# Shaping a minibinder for a moss Bet v I family protein

The target was a Bet v I/Major latex protein domain-containing protein from Bryopsida.

Target sequence: MAGVALFTPWNEAVEKVIDAPVEKSWAIAGDFLGFPSQHIDKIEHVKGEKGLPGCQRKLLYTNQKGGQNFVVEELVSVDAGEHKVTYKLVETDEIVQPGQEAYIQLTAESEGKTRIKWPFRFTSTQFDREMLTQIYQHLFNTWAGELERRARE

Starting minibinder: SEEEERELKLLQRFFDVLGQPDQPFPEEVVIGALIDAAEKQSIEVVERALEYARKKLREGSEVMEEVVRELEKVLEKKRRREQ

Predicted starting complex, target first:
């Protein structure tokens, strides 16, 4: 089948262990409208009912030129028992964003430590996949560090 | 080695992206990702990447000033671990 792109369920994944208990970490990470990282200027609830599939959040961030860019993400599912949130990209003013679909899942690594996995997939070949994975690992590390800080407060 | 050349080329792609005024990511995020990637590399790869960044700085790339400083920190850290 020449020319047909076959998508794997998840193209890449990044993960990190943080020094915080899983339940406290989940209380923050499971809030789809919560603050995701220091690189995001603002989160807006733009559609749907909070905490339910179809809820949309708009993330505003500052670009290299000092203007603002945005992504809009839609909550696909929440599994509180498995500490898993699945979401997808709906709209952006960027050319392409990796993480067209993604989920975050938390597991207890040990007492007081949480393993966080962030599998994602993208449908674009416009960006260097290896470089984008490194950028997303960095963004994820930043987000996980802020999560850790909040969960330990 | 072939692996070392691939890793150096990855770091060089970050330098190229940082030189593009219309790239979509905040500069600090790209620099942070570059440093994260460099932390994983051998001293030789980081030294070669640093030489490239210094060349870009001499050619007038202002953003390379911060890149050079950060790579020097990475290299110093790695050299101390060898002792």
């Amino acid at each position: 089948m020449a020319g047909v792109a076959l998508f794997t369920p998840w193209n890449e994944a990044v993960e990190k262990v943080i020094d915080a208990p899983v339940e406290k970490s989940w209380a923050i990470a499971g809030d789809f409208l919560g603050f995701p990282s220091q690189h995001i200027d603002k989160i807006e609830h733009v559609k749907g009912e909070k905490g339910l599939p179809g809820c949309q959040r708009k993330l505003l961030y500052t670009n290299q030129k000092g203007g603002q860019n945005f992504v809009v993400e839609e909550l696909v599912s929440v599994d509180a028992g498995e500490h898993k949130v699945t979401y997808k990209l709906v709209e952006t003013d960027e050319i392409v964003q990796p993480g067209q679909e993604a989920y975050i899942q938390l597991t207890a690594e040990s007492e007081g430590k949480t393993r966080i996995k962030w599998p994602f997939r993208f449908t674009s070949t416009q960006f260097d996949r290896e470089m984008l994975t490194q950028i997303y690992q960095h963004l994820f590390n930043t987000w996980a560090g802020e999560l850790e800080r909040r969960a330990r407060e | 080695s072939e692996e070392e050349e691939r890793e150096l080329k990855l770091l060089q792609r970050f330098f190229d992206v940082l030189g593009q005024p219309d790239q979509p990511f905040p500069e600090e995020v790209v620099i942070g990702a570059l440093i994260d990637a460099a932390e994983k590399q051998s001293i030789e790869v980081v030294e070669r990447a640093l030489e490239y960044a210094r060349k870009k700085l001499r050619e007038g790339s202002e953003v390379m000033e911060e890149v050079v400083r950060e790579l020097e920190k990475v290299l110093e850290k790695k050299r101390r671990r060898e002792q």

All structures and binding effects here were computed rather than measured, and would need confirming by experiment.

## The helices and their connecting loop

The first candidate, F14Y + Q23N + E28A + V29A, probably impaired binding severely, according to the predictions. In the starting binder, F14 lay against the target's M131, Q134 and I135, and V29 against the target's H39 and L139. Binder residues Q23 and E28 hydrogen-bonded to target Q64 and H39, respectively. The mutant could not be placed reliably. The alanines may have removed useful contact, but no mutation could be blamed individually. The starting design remained the parent.

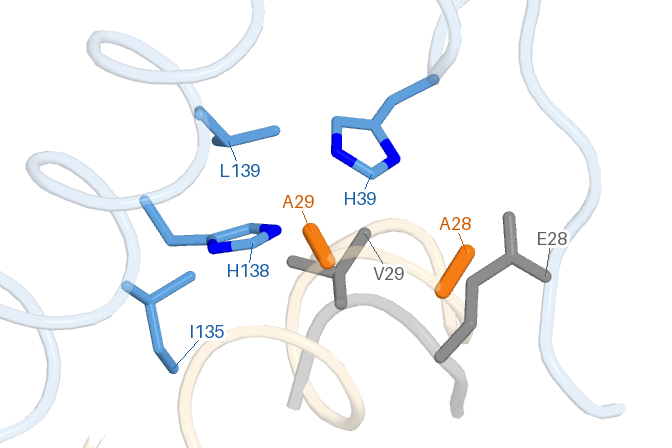
Binder mutations V29A and E28A, with old side chains in gray, new ones in orange, and target H39, I135, H138 and L139 in blue. Here and below, any dashes link polar atoms that lie close in one sampled model; the discussion ignores those that don't recur across predictions.

The thing to know about Q23S + P26S + E28R + A33S is that it greatly strengthened the predicted interaction. Binder S23 kept a hydrogen bond to target Q64, added backbone bonding with it, and rested against target F127. Where P26 had only grazed target T62, S26 bonded to it backbone to backbone. Binder R28 retained the bond to target H39 and reached the backbone of target Q38, while S33 kept contact with target I135 but lost H138.

Closer backbone pairing along the loop plausibly drove the gain, though the mutations came as a package. This candidate became the parent.

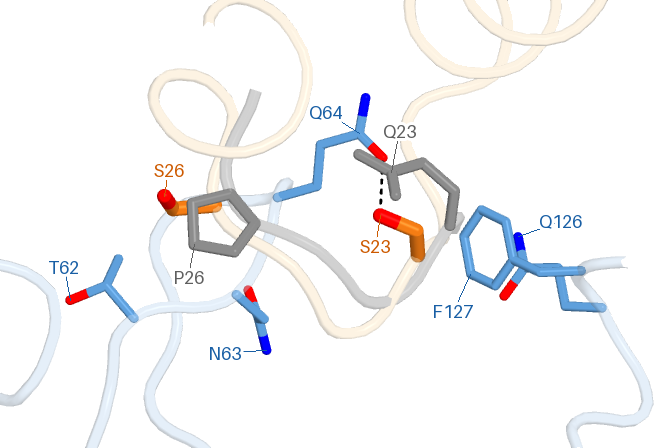
Q23S and P26S beside target T62, N63, Q64, Q126 and F127.

When V30L was introduced, the modelled complex was tighter. Valine had hardly reached target Q64, whereas leucine, a carbon longer, settled against it. Binder V17 also gained contact with target F127, and S33 with target H138, although D36 lost a hydrogen bond to target N141. The extra reach likely filled space beside the glutamine that the loop already held. V30L was carried forward into the new parent.

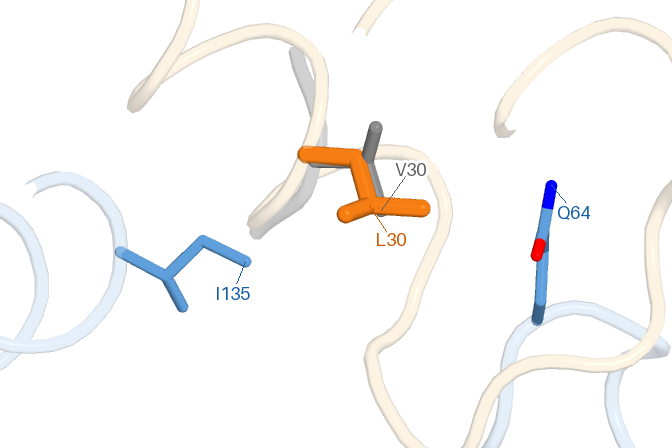
V30L with target Q64 and I135.

## Around the target's Q64 and F127

V17L + P21K + S26W + R28Y was predicted to make the binder far less potent than the parent. Binder L17 still touched target F127 and M131 but lost its backbone bond to target Q64, and K21 left that glutamine for target Q126. The bulky W26 abandoned target T62 for a patch including I95 and V96, while Y28 leaned on target H39 and Q64. The binder shifted, and its new contacts apparently could not replace the lost backbone pairing.

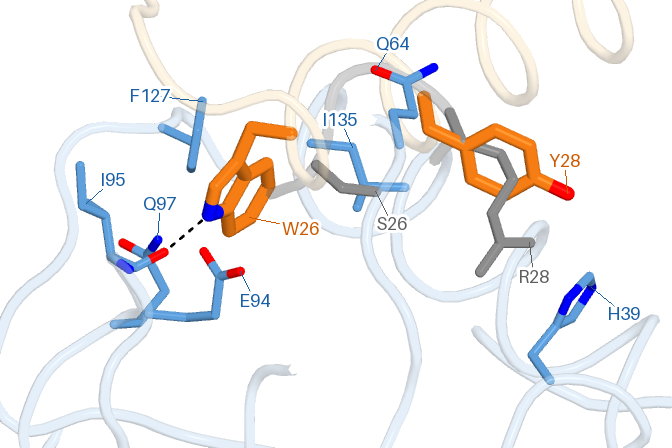
S26W and R28Y near target H39, Q64, I95 and F127, with the old binder overlaid on the new pose.

For R13E + V17Y + R28V + A37I, the computed verdict was strongly destabilizing for binding. Binder R13 had formed a salt bridge with target D128, and glutamate put a like charge there instead. Binder Y17 bonded to target Q126 but lost the backbone bond to target Q64, and D22 let go of both. Contacts at binder positions 28 and 37 changed little. Repulsion and a disturbed loop may both have contributed.

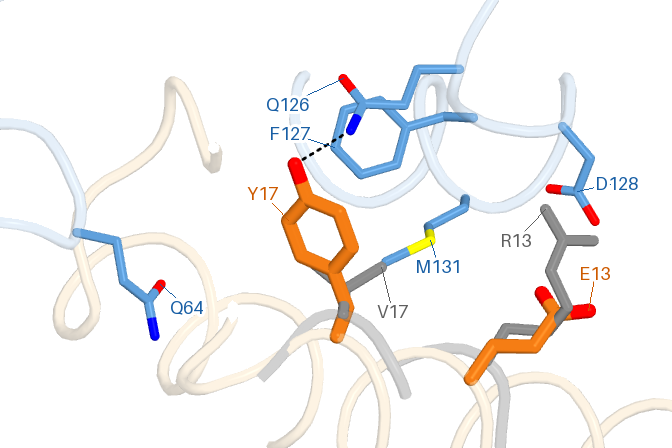
V17Y and R13E with target Q64, Q126, F127, D128 and M131.

S23Y + P24S + S26P + G32A probably impaired binding, going by the prediction. Binder Y23 touched target Q64 without serine's hydrogen bonds, and P26 met target Y61 instead of bonding to T62. Binder S24 traded proline's packing against target E94 and F127 for a backbone bond to target Q126, while A32 gained contact with target H138. Added packing again seemed a poor exchange for the loop's original bonds.

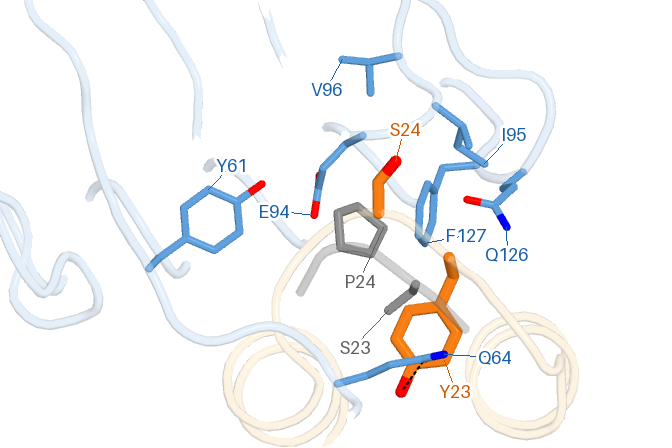
P24S and S23Y near target Y61, Q64, E94, Q126 and F127.

The main point about P21S + F25L + S26N + K40A is that it sharply weakened the modelled interaction. Binder F25 had paired with the backbone of target Q64 and nestled among target F127, L132 and I135. Of those, the smaller leucine kept only F127. Binder S21 lost contact with target Q64, N26 lost the bond to target T62, and A40 lost the bond to target Q134. The binder moved, perhaps because several anchors loosened together.

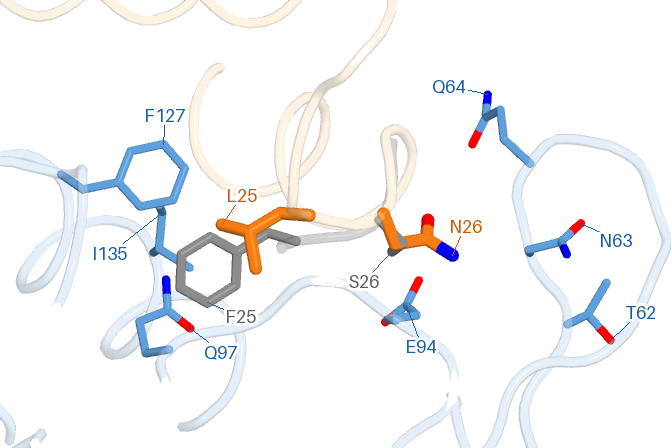
F25L and S26N near target T62, Q64, F127 and I135, with the old binder overlaid on the new pose.

When S26P was introduced alone, the predicted complex was weaker. Proline touched target T62 but lacked serine's backbone bond to it, and the binder's D22 and S23 lost their holds on target Q126 and F127, respectively. Proline has no backbone NH to donate, which offers a likely explanation. An NH may not suffice, however, since tryptophan and asparagine had also lost this bond in their combinations.

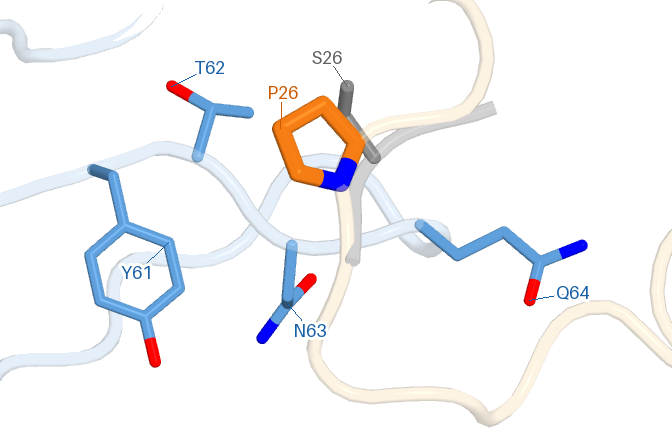
S26P beside target Y61, T62, N63 and Q64.

## The second helix and its surroundings

R13W + F25Y + G32T + S33T was expected to leave the binder much less potent than the parent. No dependable bound structure emerged, so the new contacts were unknown. Tryptophan could not preserve the salt bridge to target D128, and tyrosine added a hydroxyl where F25 had occupied a greasy patch. The threonines, which favor helices only weakly, added bulk at positions near target H138.

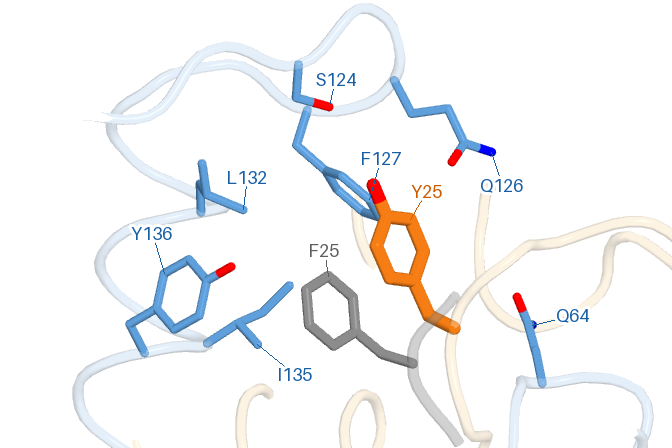
F25Y overlaid on the parent's pose, near target Q64, F127, L132, I135 and Y136.

On P24K + E27L + L30W + G32Q, the predicted verdict was heavily destabilizing for binding. In the parent, P24 had rested on target E94 and F127 and L30 on target Q64, while E27 and G32 only brushed the target. The mutant's position was too uncertain to read contacts from. Losing proline's stiffness, or crowding the leucine's space with tryptophan, could have contributed.

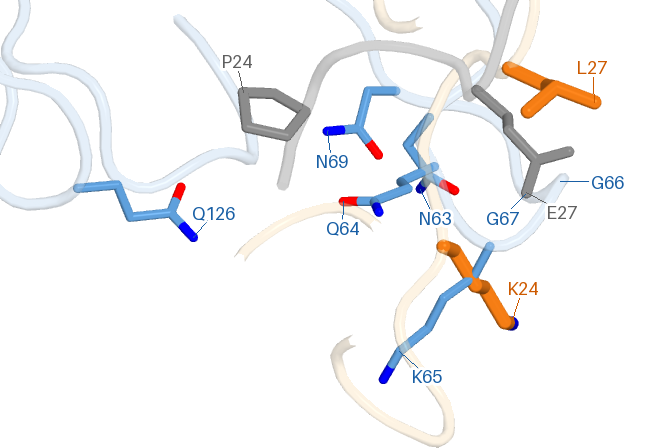
P24K and E27L overlaid on the parent's pose, near target N63, Q64, K65, N69 and Q126.

S61V probably made no difference to binding, as modelled. Neither serine nor valine at this binder loop position made lasting contact with the target, and the mutation was not kept.

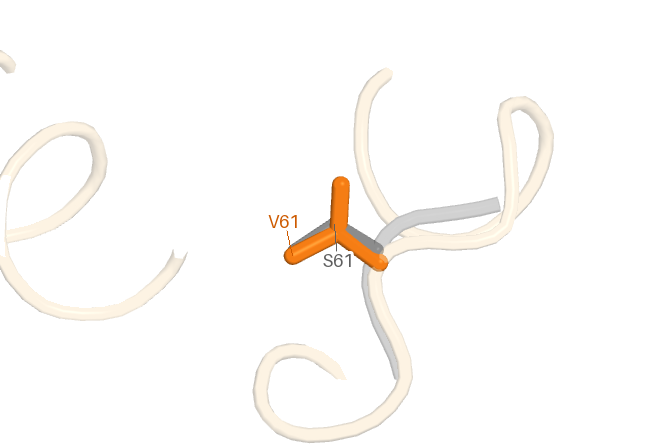
S61V, with no target residue close enough to draw.

What matters about E7L + S33V + D36E + S42N is that it greatly weakened the computed interaction. Binder V33 still lay against target Q134, I135 and H138 but lost the backbone bond to Q134. Binder E36 touched target H138 without aspartate's hydrogen bond, and positions 7 and 42 had no steady contact before or after. Binder L10 and V17 also came away from target M131, and F25 from target L132, suggesting that extra bulk on the second helix may have unsettled packing elsewhere.

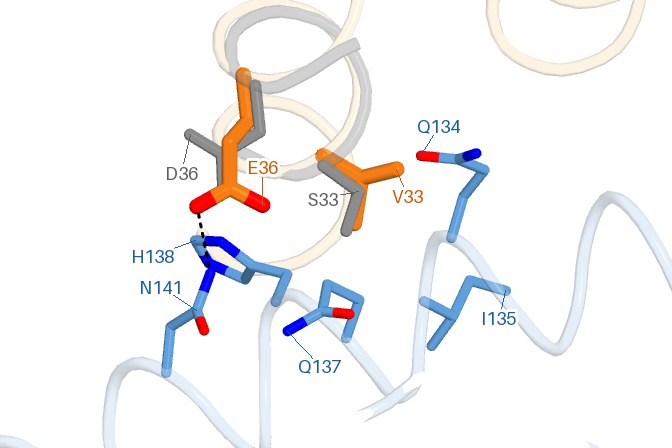
S33V and D36E facing target Q134, I135, Q137, H138 and N141.

## The hydrophobic face around the target's M131 and I135

When L10W + L18E + F25Y + V29Q was introduced, the predicted complex was far weaker. Binder L10, F25 and V29 had all packed along the target helix spanning E130 to L139, while L18 skimmed target Q64. With no trustworthy placement for the mutant, the cause stayed open, though making a largely nonpolar face more polar was a reasonable suspect.

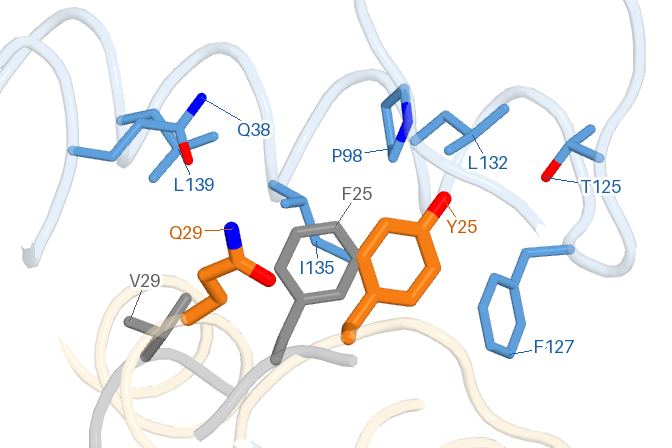
F25Y and V29Q with target Q38, F127, L132, I135 and L139.

V17M + D22R + F25Y + S33Y was predicted to render the binder far less potent than the parent. Binder V17, D22 and F25 had each bonded to target Q64 through their backbones, and S33 had sat close against the target helix. Every replacement was larger, so crowding was possible, but no reliable complex was available to show it.

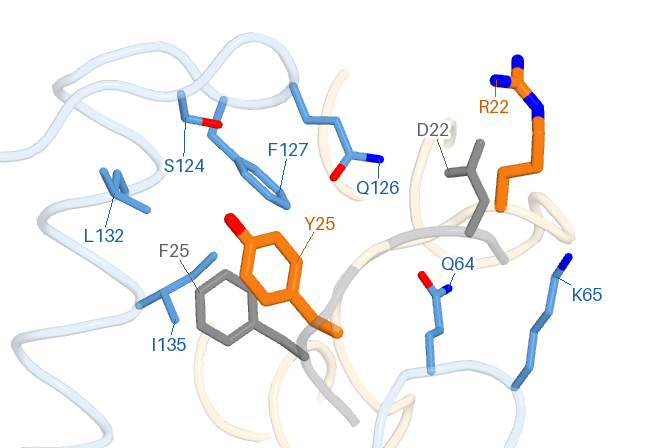
F25Y and D22R overlaid on the parent's pose, near target Q64, Q126, F127, L132 and I135.

For L10F, the computed verdict was roughly neutral for binding. On the binder's first helix, phenylalanine kept leucine's contacts with target E130 and M131 and added Q134, while binder S33 lost touch with target H138. The position seemed to have room for a ring without benefiting from it, and the parent was retained.

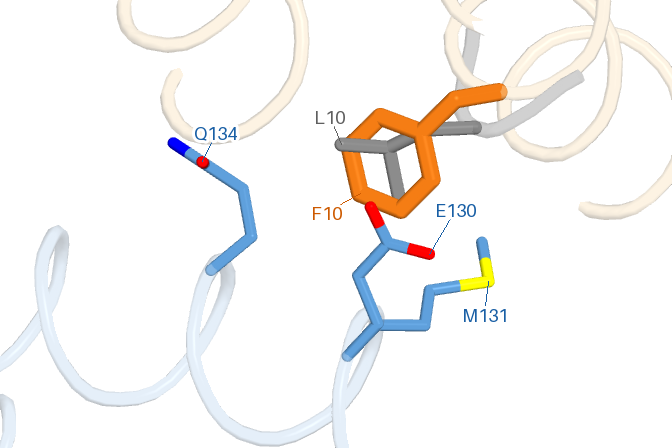
L10F against target E130, M131 and Q134.

F14S + P24R + V29Y + G32A probably impaired binding badly, judging by the prediction. Serine removed the ring that had covered target M131, Q134 and I135, and arginine replaced the proline beside target F127. Tyrosine enlarged the side chain facing target H39 and L139, and alanine added a methyl near target H138. The mutant found no convincing position, leaving these effects unresolved.

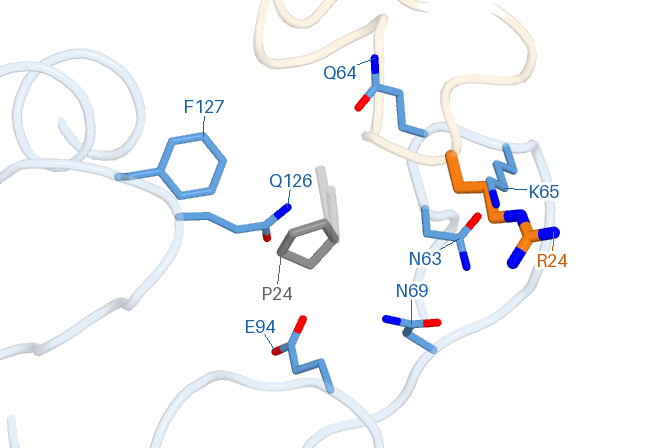
P24R overlaid on the parent's pose, near target Q64, K65, E94, Q126 and F127.

The thing to know about F14M is that it weakened the predicted interaction. Methionine held on to target M131 and Q134 but lost I135. Binder V17, P21 and D22 also lost contacts with target Q64, and new hydrogen bonds from binder R28 and G32 did not compensate. The broad, nonpolar phenyl ring may have both covered the target helix and helped seat the loop.

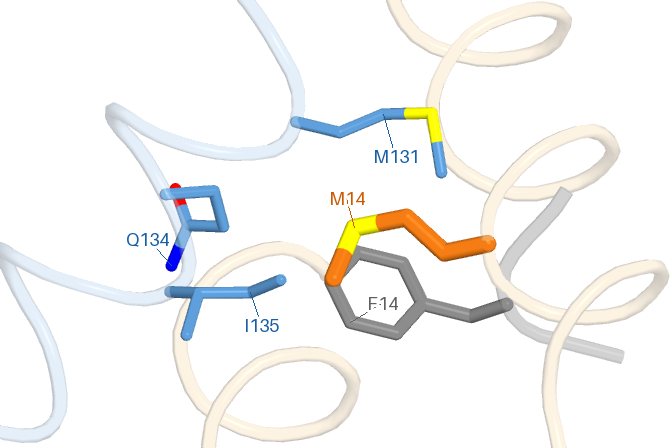
F14M against target M131, Q134 and I135.

## The whole interface

The best design was the third candidate, carrying Q23S + P26S + E28R + V30L + A33S. It was predicted to bind far better than the start, with a confidently modelled interface.

Final sequence: SEEEERELKLLQRFFDVLGQPDSPFSERVLIGSLIDAAEKQSIEVVERALEYARKKLREGSEVMEEVVRELEKVLEKKRRREQ

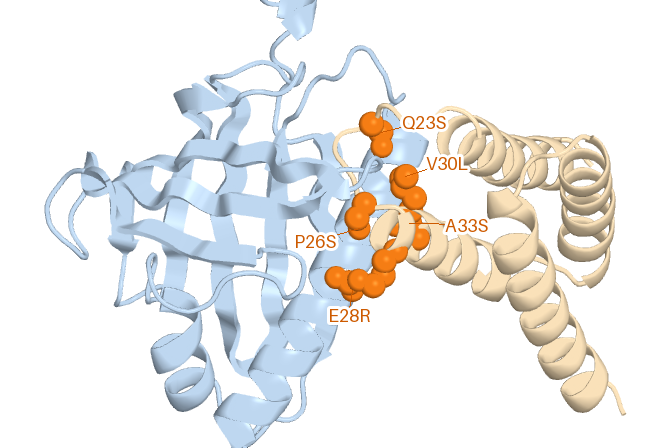
The final complex, with the target in pale blue, the binder in pale orange, and side chains that differ from the start as orange spheres.

The predictions favored a binder loop that paired its backbone with target T62 and Q64, with small serines at 23 and 26 and leucine at 30 alongside. They also favored a nonpolar face against the target's F127 and the helix following it: phenylalanine at binder positions 14 and 25, valine at 17 and 29, proline at 24, and leucine or phenylalanine at 10. Around that face, the favored binder offered positive R13 to target D128, compact S33 to the target helix, and hydrogen bonds from D36 and K40 to target H138 and Q134.

The clearest things to avoid, each isolated by a single mutation, were methionine at binder position 14, proline at 26 and the shorter valine at 30. More tentatively, since the evidence came from combinations, the predictions disfavored tyrosine at 14 or 25, negative charge at 13, and added bulk at 17, 23, 26, 32 or 33.